# Side-chain replacements in an antibody Fv against a pentapeptide repeat protein

The starting design was an antibody Fv set against loops of a pentapeptide repeat-containing protein from the Terrabacteria group. All structures and binding effects described here were computed, not measured.

Target: MTKKLKDKDLRATDFRGAYLIAADMRNTDLRAVNFIGADLRDTDFSGANLSTSMYLTQMQINSAKGDVKTLLPSHIQRPSHWIN

Starting design: VH: EVQLQESGPSLVKPSQTLSLTCSVTGDSINLFYWSWIRKFPGNKLEYMGYINNRGSTLYHPSLKSRISITRDTSKNQYYLQLNSVTTEDTATYYCARGSMFYWGQGTSVTVSS VL: DIVLTQSPATLSVTPGDSVSLSCRASQSISNYLHWYQQKSHESPRLLIKYASTLQSGIPSRFSGSGSGTDFTLSINSVETEDFGMYFCQQSKDLLLTFGGGTKLEIK

A model of the two together, with the target as the first chain:
């Protein structure tokens, strides 16, 4: 099941434990979103604003897709495979 | 497409509780966050607060002692309760999804003896 | 709270004039500023999101500019349907706030 959420305002949404595998989250506003325990494998965060998303882990982000425009919380390093 | 519709009384007496319903179609209230906003006479807008997809709330500090936002996921509805109303609570009340995109049609509420 | 100050409070123009409406934030809100039009007895209609992005279905005579604390809504060649209230709104904080509005009226 692929969620199509491109361009959506998702601020403050609680995605705890959500299955977001391969979800299209391009250009979303994800500030203050709770991602604890969420499965983000192949989730596309290109252009998304995750800068104040809560409880993101490096492993969750490493399993996802993104680009140079993706804004990340300060504790998360941009994965090297996100150059596209 | 999401649609939001407010319903409730148009007249409430001072000191009573204002209770409004927002009925949502086109989206599940188990996604996004869902807001109440009001417009006073004189065209001032006030963000009252929200309830998110899992029931957590945020309230405007000036209303925190009097406001309650709740939901019923089985009816896909969320609710506003504003206690101890005065004539200063006379306004048009809107429900809205998120921060900027989808507003209900609004419902006019007068607080008067 | 982030305070948004709109000016002028009222702007009287003749159709065909070009106008600019100002919104100033009490602190930097980056591009998290949105513009609405509201006509009598209607819900607000989103015109511009994220300071400068025109919402789908809005005429191209509307445009937005600015970043940080100073924002402008421009209407090129005002049409009679454009008269009404205009509000700015910030979404930098979870506690959303609105400007006091500018009334655009026919001269």
């Amino acid at each position: 099941m692929t969620k199509k959420l491109k361009d959506k305002d998702l601020r403050a949404t609680d995605f705890r434990g959500a299955y977001l595998i391969a979800a299209d989250m391009r250009n979303t506003d994800l500030r203050a979103v709770n991602f604890i325990g969420a499965d983000l494998r192949d989730t596309d965060f290109s252009g998304a604003n995750l800068s104040t998303s809560m409880y993101l882990t490096q492993m969750q982000i490493n399993s996802a897709k993104g680009d140079v425009k993706t804004l990340l919380p300060s504790h998360i390093q941009r994965p090297s495979h996100w150059i596209n | 497409e999401v649609q939001l519709q407010e319903s409730g009384p148009s007249l409430v007496k001072p000191s009573q509780t204002l209770s409004l319903t927002c009925s949502v179609t086109g989206d599940s209230i188990n996604l996004f966050y869902w807001s109440w906003i009001r417009k006073f006479p004189g065209n001032k807008l006030e963000y009252m607060g929200y309830i998110n997809n899992r029931g957590s709330t945020l309230y405007h500090p000036s209303l925190k002692s009097r406001i309650s936002i709740t939901r019923d996921t089985s009816k896909n509805q969320y609710y506003l309760q504003l206690n101890s109303v005065t004539t200063e609570d006379t306004a048009t009340y809107y429900c809205a999804r998120g921060s900027m995109f989808y507003w209900g049609q609004g419902t006019s509420v007068t607080v008067s003896s | 709270d982030i305070v948004l100050t709109q000016s002028p409070a009222t702007l009287s123009v003749t159709p065909g004039d070009s106008v600019s409406l100002s919104c100033r934030a009490s602190q930097s809100i980056s591009n998290y500023l949105h513009w609405y039009q509201q006509k009598s007895h209607e819900s607000p209609r989103l015109l511009i999101k994220y300071a400068s992005t025109l919402q789908s279905g809005i005429p191209s005579r509307f445009s937005g500019s600015g970043s940080g604390t100073d924002f402008t809504l421009s209407i090129n060649s005002v049409e009679t349907e454009d008269f009404g209230m205009y509000f700015c709104q910030q979404s930098k904080d979870l506690l959303l706030t609105f400007g006091g509005g500018t009334k655009l009226e026919i001269k």

Numbering is sequential along each chain; binder residues carry VH or VL, and unprefixed residues are the target's. VH covered the stretch from Lys8 to Arg16, with CDR-H3 at Asp9. VL met Arg11, Arg31, Ala32 and Asn49.

## Design 1: VH Tyr33Arg

Taken alone, VH Tyr33Arg was predicted to weaken binding. The CDR-H1 tyrosine had packed against Arg11, and the variant could not be placed reliably. A positive charge beside that arginine may have been repelled.

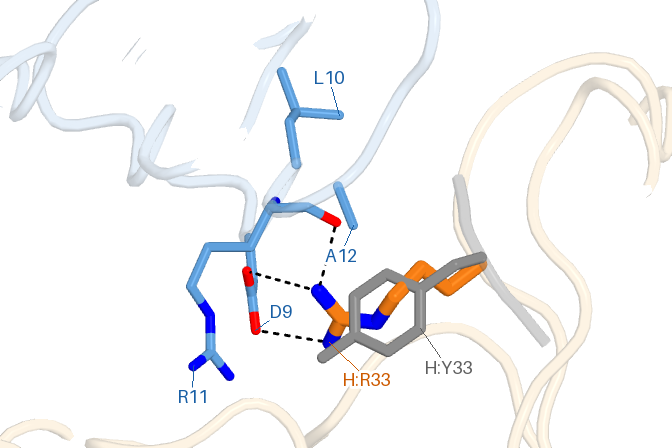
VH Tyr33Arg near Asp9 and Arg11, with the old side chain gray, the new one orange and target residues blue. These views use one predicted model apiece and draw its polar contacts as dashes; the text goes by what most predictions agree on, which may be fewer bonds.

## Design 2: VH Phe32Ile, Asn52Met and Arg54His

Provided all three replacements were present, the modelled hold loosened greatly. VH Phe32 had lain against Lys8 and Leu10, while in CDR-H2, VH Asn52 and Arg54 had hydrogen-bonded to the backbone of Ala12 and Arg16, respectively. No dependable pose emerged to separate the effects.

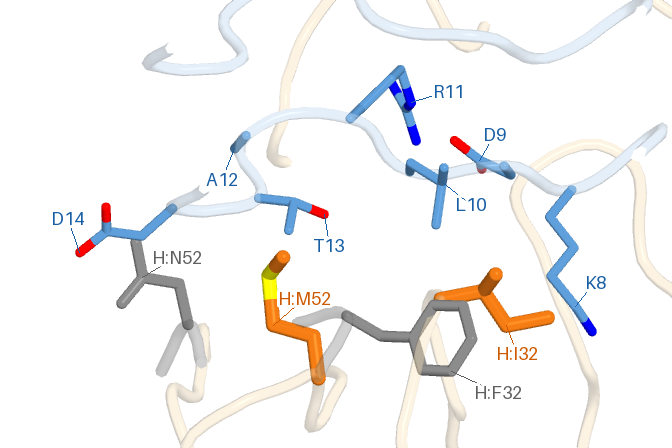
VH Phe32Ile and Asn52Met beside Lys8, Leu10 and Ala12.

## Design 3: VH Leu31Trp and Asn53His

With this pair applied, predicted binding was greatly reduced. VH Leu31 had rested on Phe15, and VH Asn53 had bonded to the Asp14 backbone. The larger rings may have fitted poorly, though the variant's placement was uncertain.

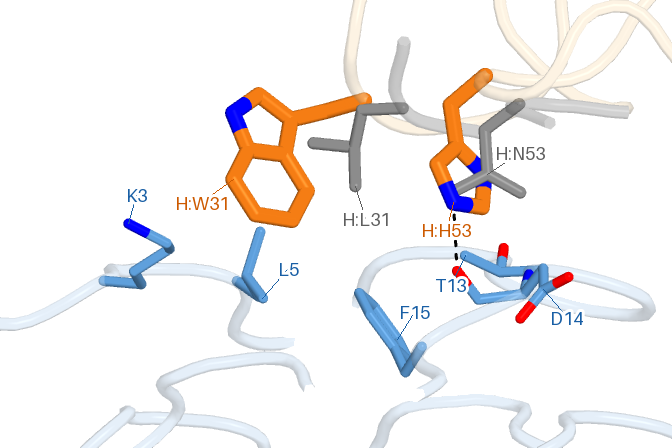
VH Leu31Trp and Asn53His near Asp14 and Phe15.

## Design 4: VL Lys92Thr

Bearing VL Lys92Thr, the binder was predicted to bind more strongly, and this became the working design. The CDR-L3 lysine had made a backbone hydrogen bond to Arg31, which threonine only grazed. VL Tyr50 gained packing on Asp29, while VL Leu94 left Ala32. These contacts did not clearly explain the gain; removing a positive charge near Arg31 may have helped.

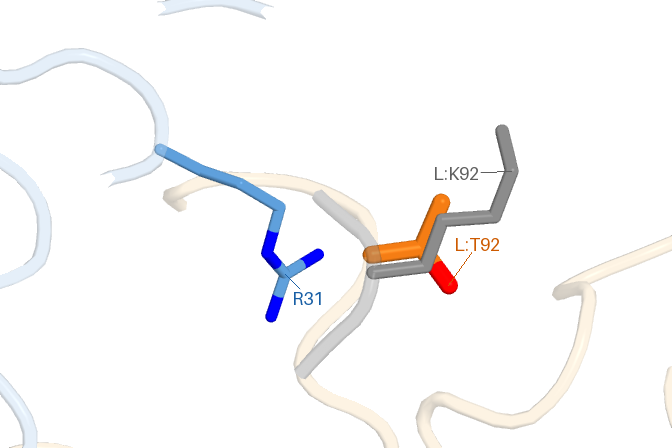
VL Lys92Thr beside Arg31.

## Design 5: VH Tyr33Arg with VL Ser91Glu and Thr92Tyr

The computed affinity of this variant came out far behind the working design. VL Ser91 had hydrogen-bonded to Arg11 and Arg31. Glutamate offered a complementary charge, but alongside the added arginine and bulky tyrosine it yielded no credible pose.

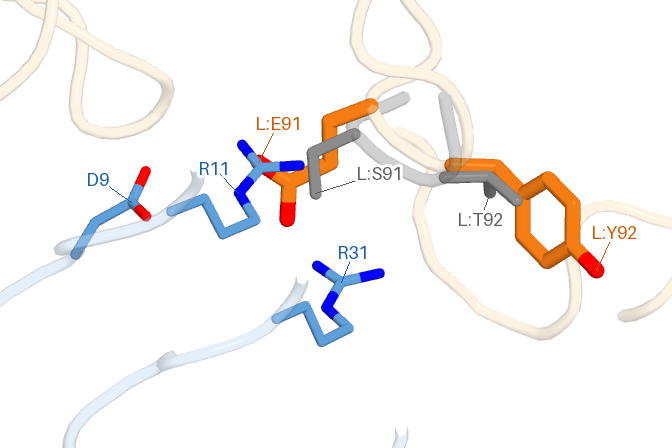
VL Ser91Glu and Thr92Tyr near Arg11 and Arg31.

## Design 6: VH Tyr33Arg

Repeated on the VL Thr92 background, this replacement severely compromised predicted affinity. The tyrosine that packed on Arg11 was again removed, and the binding geometry was unresolved. Losing the VL lysine was apparently not enough to accommodate this arginine.

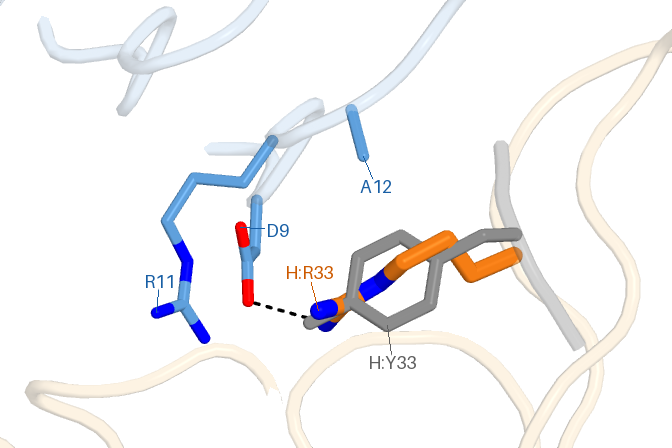
VH Tyr33Arg near Asp9, Arg11 and Ala12.

## Design 7: VH Phe32Tyr and VL Ser91Asp

Taken together, these replacements were predicted to tighten binding, and both entered the working design. VH Tyr32 kept the packing on Lys8 and Leu10 and also reached Asp9. Where serine had offered hydrogen bonds, VL Asp91 formed salt bridges with Arg11 and Arg31. These plausibly outweighed its proximity to the acidic Asp29, although neither replacement was tested alone.

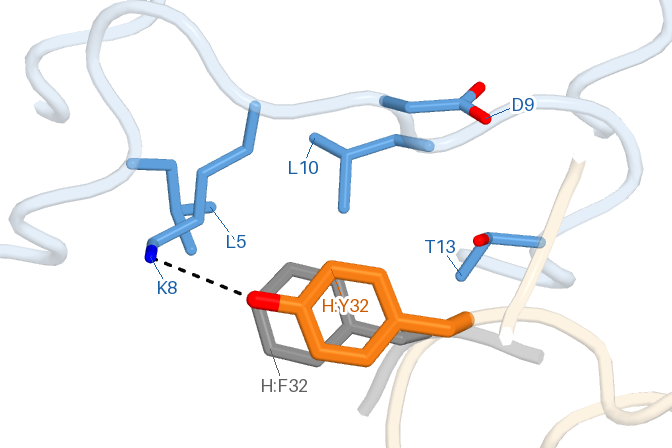
VH Phe32Tyr beside Lys8, Asp9 and Leu10.

## Design 8: VH Tyr32Leu and VL Asp91Ser

With both present, the computed hold loosened. VH Leu32 retained only Leu10, VL Ser91 hydrogen-bonded to Arg31 without either salt bridge, and VH Asn53 lost its packing on Thr13. The result suggested that the ring, the charge or both mattered.

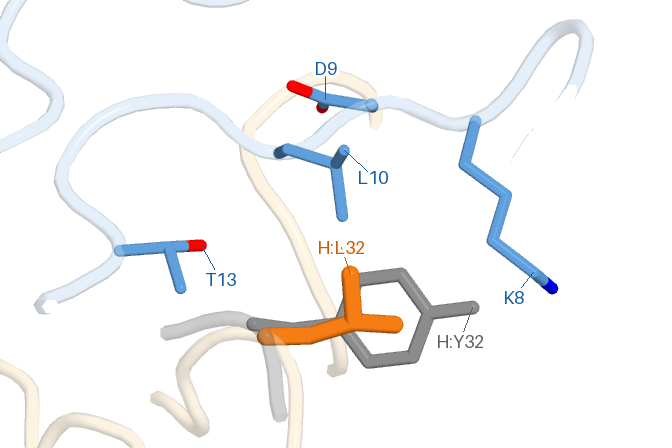
VH Tyr32Leu beside Lys8, Asp9 and Leu10.

## Design 9: VH Asn53Leu and VL Leu96Ser

With these applied, binding was expected to fall sharply. VH Asn53 had packed on Thr13 and Asp14 and made a backbone-directed hydrogen bond that a leucine side chain cannot supply. VL Leu96 had only brushed Arg11. The variant found no settled position, leaving the cause uncertain.

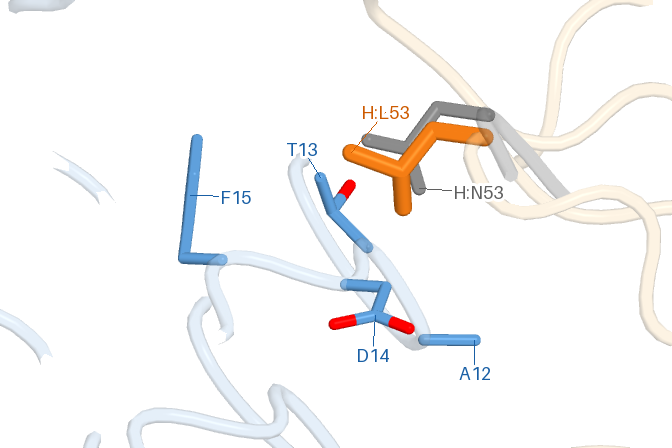
VH Asn53Leu near Thr13 and Asp14, laid onto the earlier design's pose.

## Design 10: VH Tyr32Phe, Tyr33Phe and Tyr50Phe

Bearing these phenylalanines, the binder bound less strongly in the prediction. VH Phe32 lost Asp9, and VH Phe33 still packed on Arg11 but lost its hydrogen bond there and its contact with Ala12. VH Phe50 stayed on Ala12, while VH Arg54 no longer packed on Arg16. The hydroxyls at VH 32 and 33 were therefore the likelier contributors.

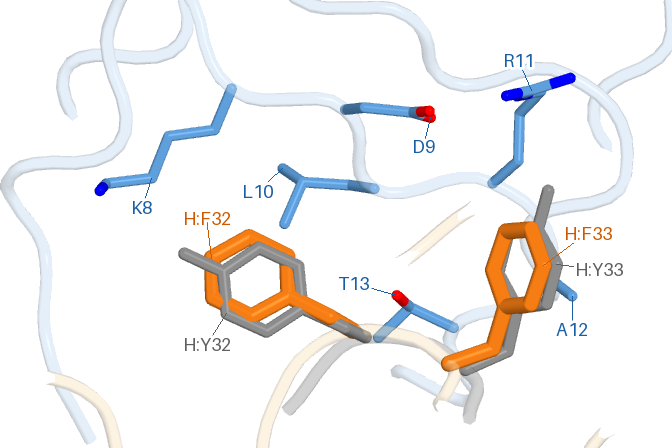
VH Tyr32Phe and Tyr33Phe along Lys8 to Thr13.

## Design 11: VH Leu31Met and Tyr32Arg with VL Tyr32Glu

Predicted affinity came out far behind the working design. VH Met31 preserved packing on Leu10 and Phe15, but VH Arg32 traded aromatic packing for backbone hydrogen bonds and a like charge near Lys8. In CDR-L1, VL Glu32 formed a salt bridge with Arg31, giving up the tyrosine's packing there and its hydrogen bond to Asn49. Hydrogen bonds elsewhere to Asp9, Arg11 and Asp29 also disappeared, and new CDR-L3 contacts apparently did not compensate.

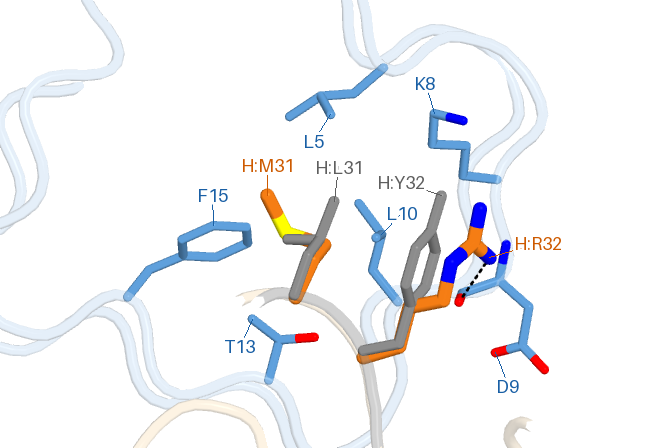
VH Tyr32Arg and Leu31Met near Lys8, Leu10 and Phe15.

## Design 12: VH Ser99Glu with VL Asp91Trp and Leu94Ile

This combination severely compromised computed affinity. VH Ser99 had hydrogen-bonded to Asp9, which glutamate might repel, and tryptophan could not reproduce the VL Asp91 salt bridges. VL Leu94 had packed on Ala32. No trustworthy pose was available to check these explanations.

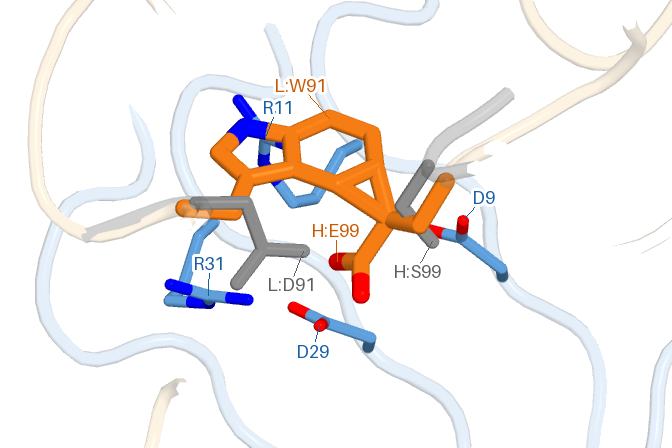
VL Asp91Trp and VH Ser99Glu near Asp9, Arg11 and Arg31, laid onto the earlier design's pose.

## Design 13: VH Asn53Ser with VL Tyr50Asn and Asp91Leu

Taken together, these were predicted to bind much less tightly. They shortened the side chains that had hydrogen-bonded to Asp14 and Asp29 and removed the charge between Arg11 and Arg31. The complex could not be modelled with confidence, and any of the three may have contributed.

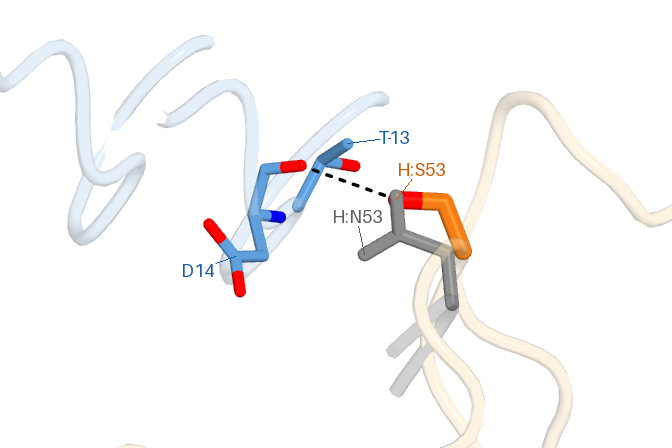
VH Asn53Ser beside Thr13 and Asp14.

## Design 14: VH Tyr33Arg and Phe101Asn with VL Leu96Asp

With all three present, the predicted hold tightened greatly, giving a new working design. VH Arg33 kept the packing on Arg11 and Ala12, hydrogen-bonded to the Arg11 backbone and added a salt bridge to Asp9. VH Asn101 gave up the phenylalanine's packing on Asp9, while VL Asp96 turned a marginal Arg11 contact into a salt bridge.

VH Arg33 still lay near the like charge of Arg11. VL Asp91 and Asp96, both absent from the earlier VH Arg33 designs, may have offset that repulsion, but individual contributions were not isolated.

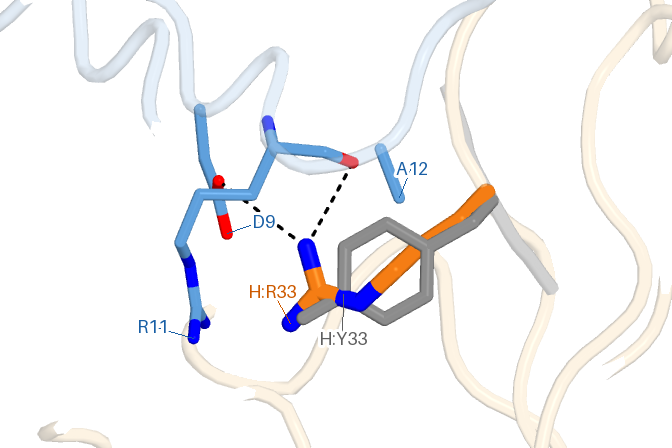
VH Tyr33Arg among Asp9, Arg11 and Ala12.

## Design 15: VL Tyr32Thr

With VL Tyr32Thr applied, predicted binding was reduced. Threonine scarcely reached Arg31 and lost the Asn49 hydrogen bond, and VH Arg33 lost its packing on Ala12. The tyrosine's length and flat ring probably let it serve both Arg31 and Asn49.

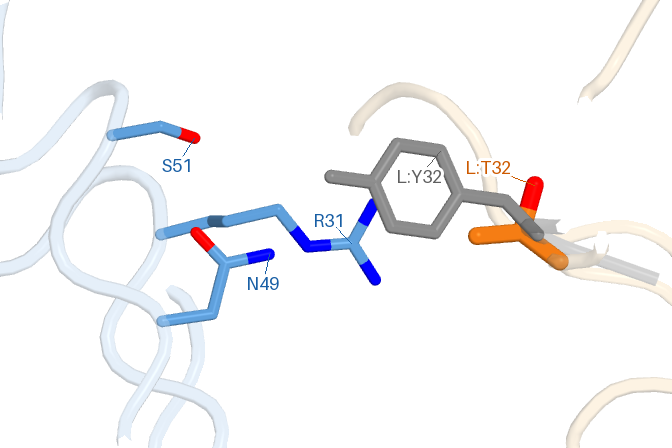
VL Tyr32Thr near Arg31 and Asn49.

## Design 16: VH Arg97Tyr

Bearing VH Arg97Tyr, the binder was expected to bind less strongly. The replacement removed a like charge near Lys8, but tyrosine only skimmed Lys8 and Asp9. VH Arg54 gained a hydrogen bond to the Asp14 backbone, while VH Leu31 left Leu10 and VH Arg33 left Ala12. The arginine may have helped position the neighboring loops.

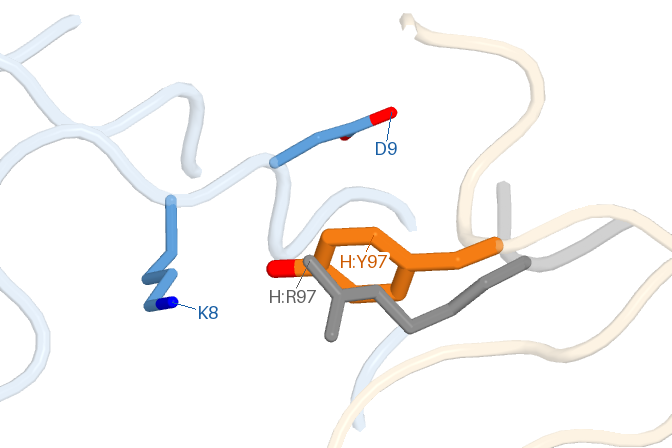
VH Arg97Tyr near Lys8 and Asp9.

## Design 17: VH Leu31Ile with VL Tyr32Val and Asp93Arg

Modelled affinity came out far behind the working design. VH Ile31 made only glancing contacts where leucine had packed on Leu10 and Phe15, and VL Val32 lost Asn49 and most of its contact with Arg31. VL Arg93 gained a backbone hydrogen bond to Arg11, but brought a positive charge toward an already basic patch.

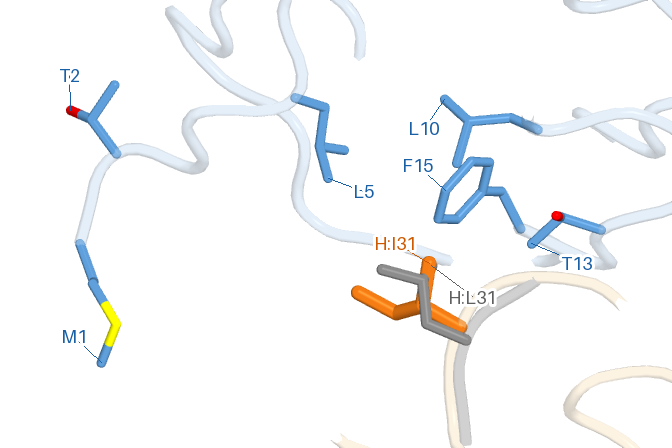
VH Leu31Ile near Leu5, Leu10, Thr13 and Phe15.

## Final design and target preferences

Design 14 was the best overall, with a confidently modelled interface and much stronger predicted binding than the start. It carried VH Phe32Tyr, Tyr33Arg and Phe101Asn with VL Ser91Asp, Lys92Thr and Leu96Asp.

Final design: VH: EVQLQESGPSLVKPSQTLSLTCSVTGDSINLYRWSWIRKFPGNKLEYMGYINNRGSTLYHPSLKSRISITRDTSKNQYYLQLNSVTTEDTATYYCARGSMNYWGQGTSVTVSS VL: DIVLTQSPATLSVTPGDSVSLSCRASQSISNYLHWYQQKSHESPRLLIKYASTLQSGIPSRFSGSGSGTDFTLSINSVETEDFGMYFCQQDTDLLDTFGGGTKLEIK

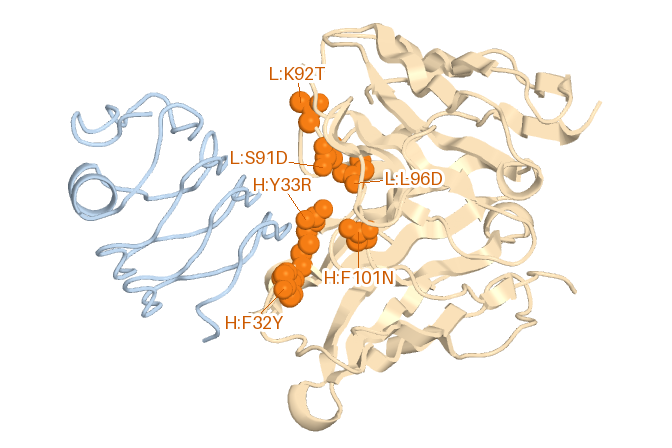
The final complex, with the target pale blue, the binder pale orange and side chains differing from the start as orange spheres.

The predictions favored aspartates at VL 91 and 96 facing the Arg11 and Arg31 patch, with threonine over lysine at VL 92. Arginine at VH 33, bridging to Asp9, was favored only alongside those aspartates and VH Asn101; otherwise tyrosine was preferred.

Around this charged center, the favored design had tyrosine at VH 32 on Lys8 and Leu10, tyrosine at VL 32 on Arg31 and Asn49, and leucine at VH 31 on Leu10 and Phe15. It retained VH Asn52, Asn53 and Arg54 for hydrogen bonds to the target backbone, though these were changed only in combinations. The predictions disfavored shrinking either tyrosine at position 32, exchanging VH Arg97 for tyrosine, and combinations that removed the VL 91 charge or added uncompensated positive charge near Lys8 or Arg11.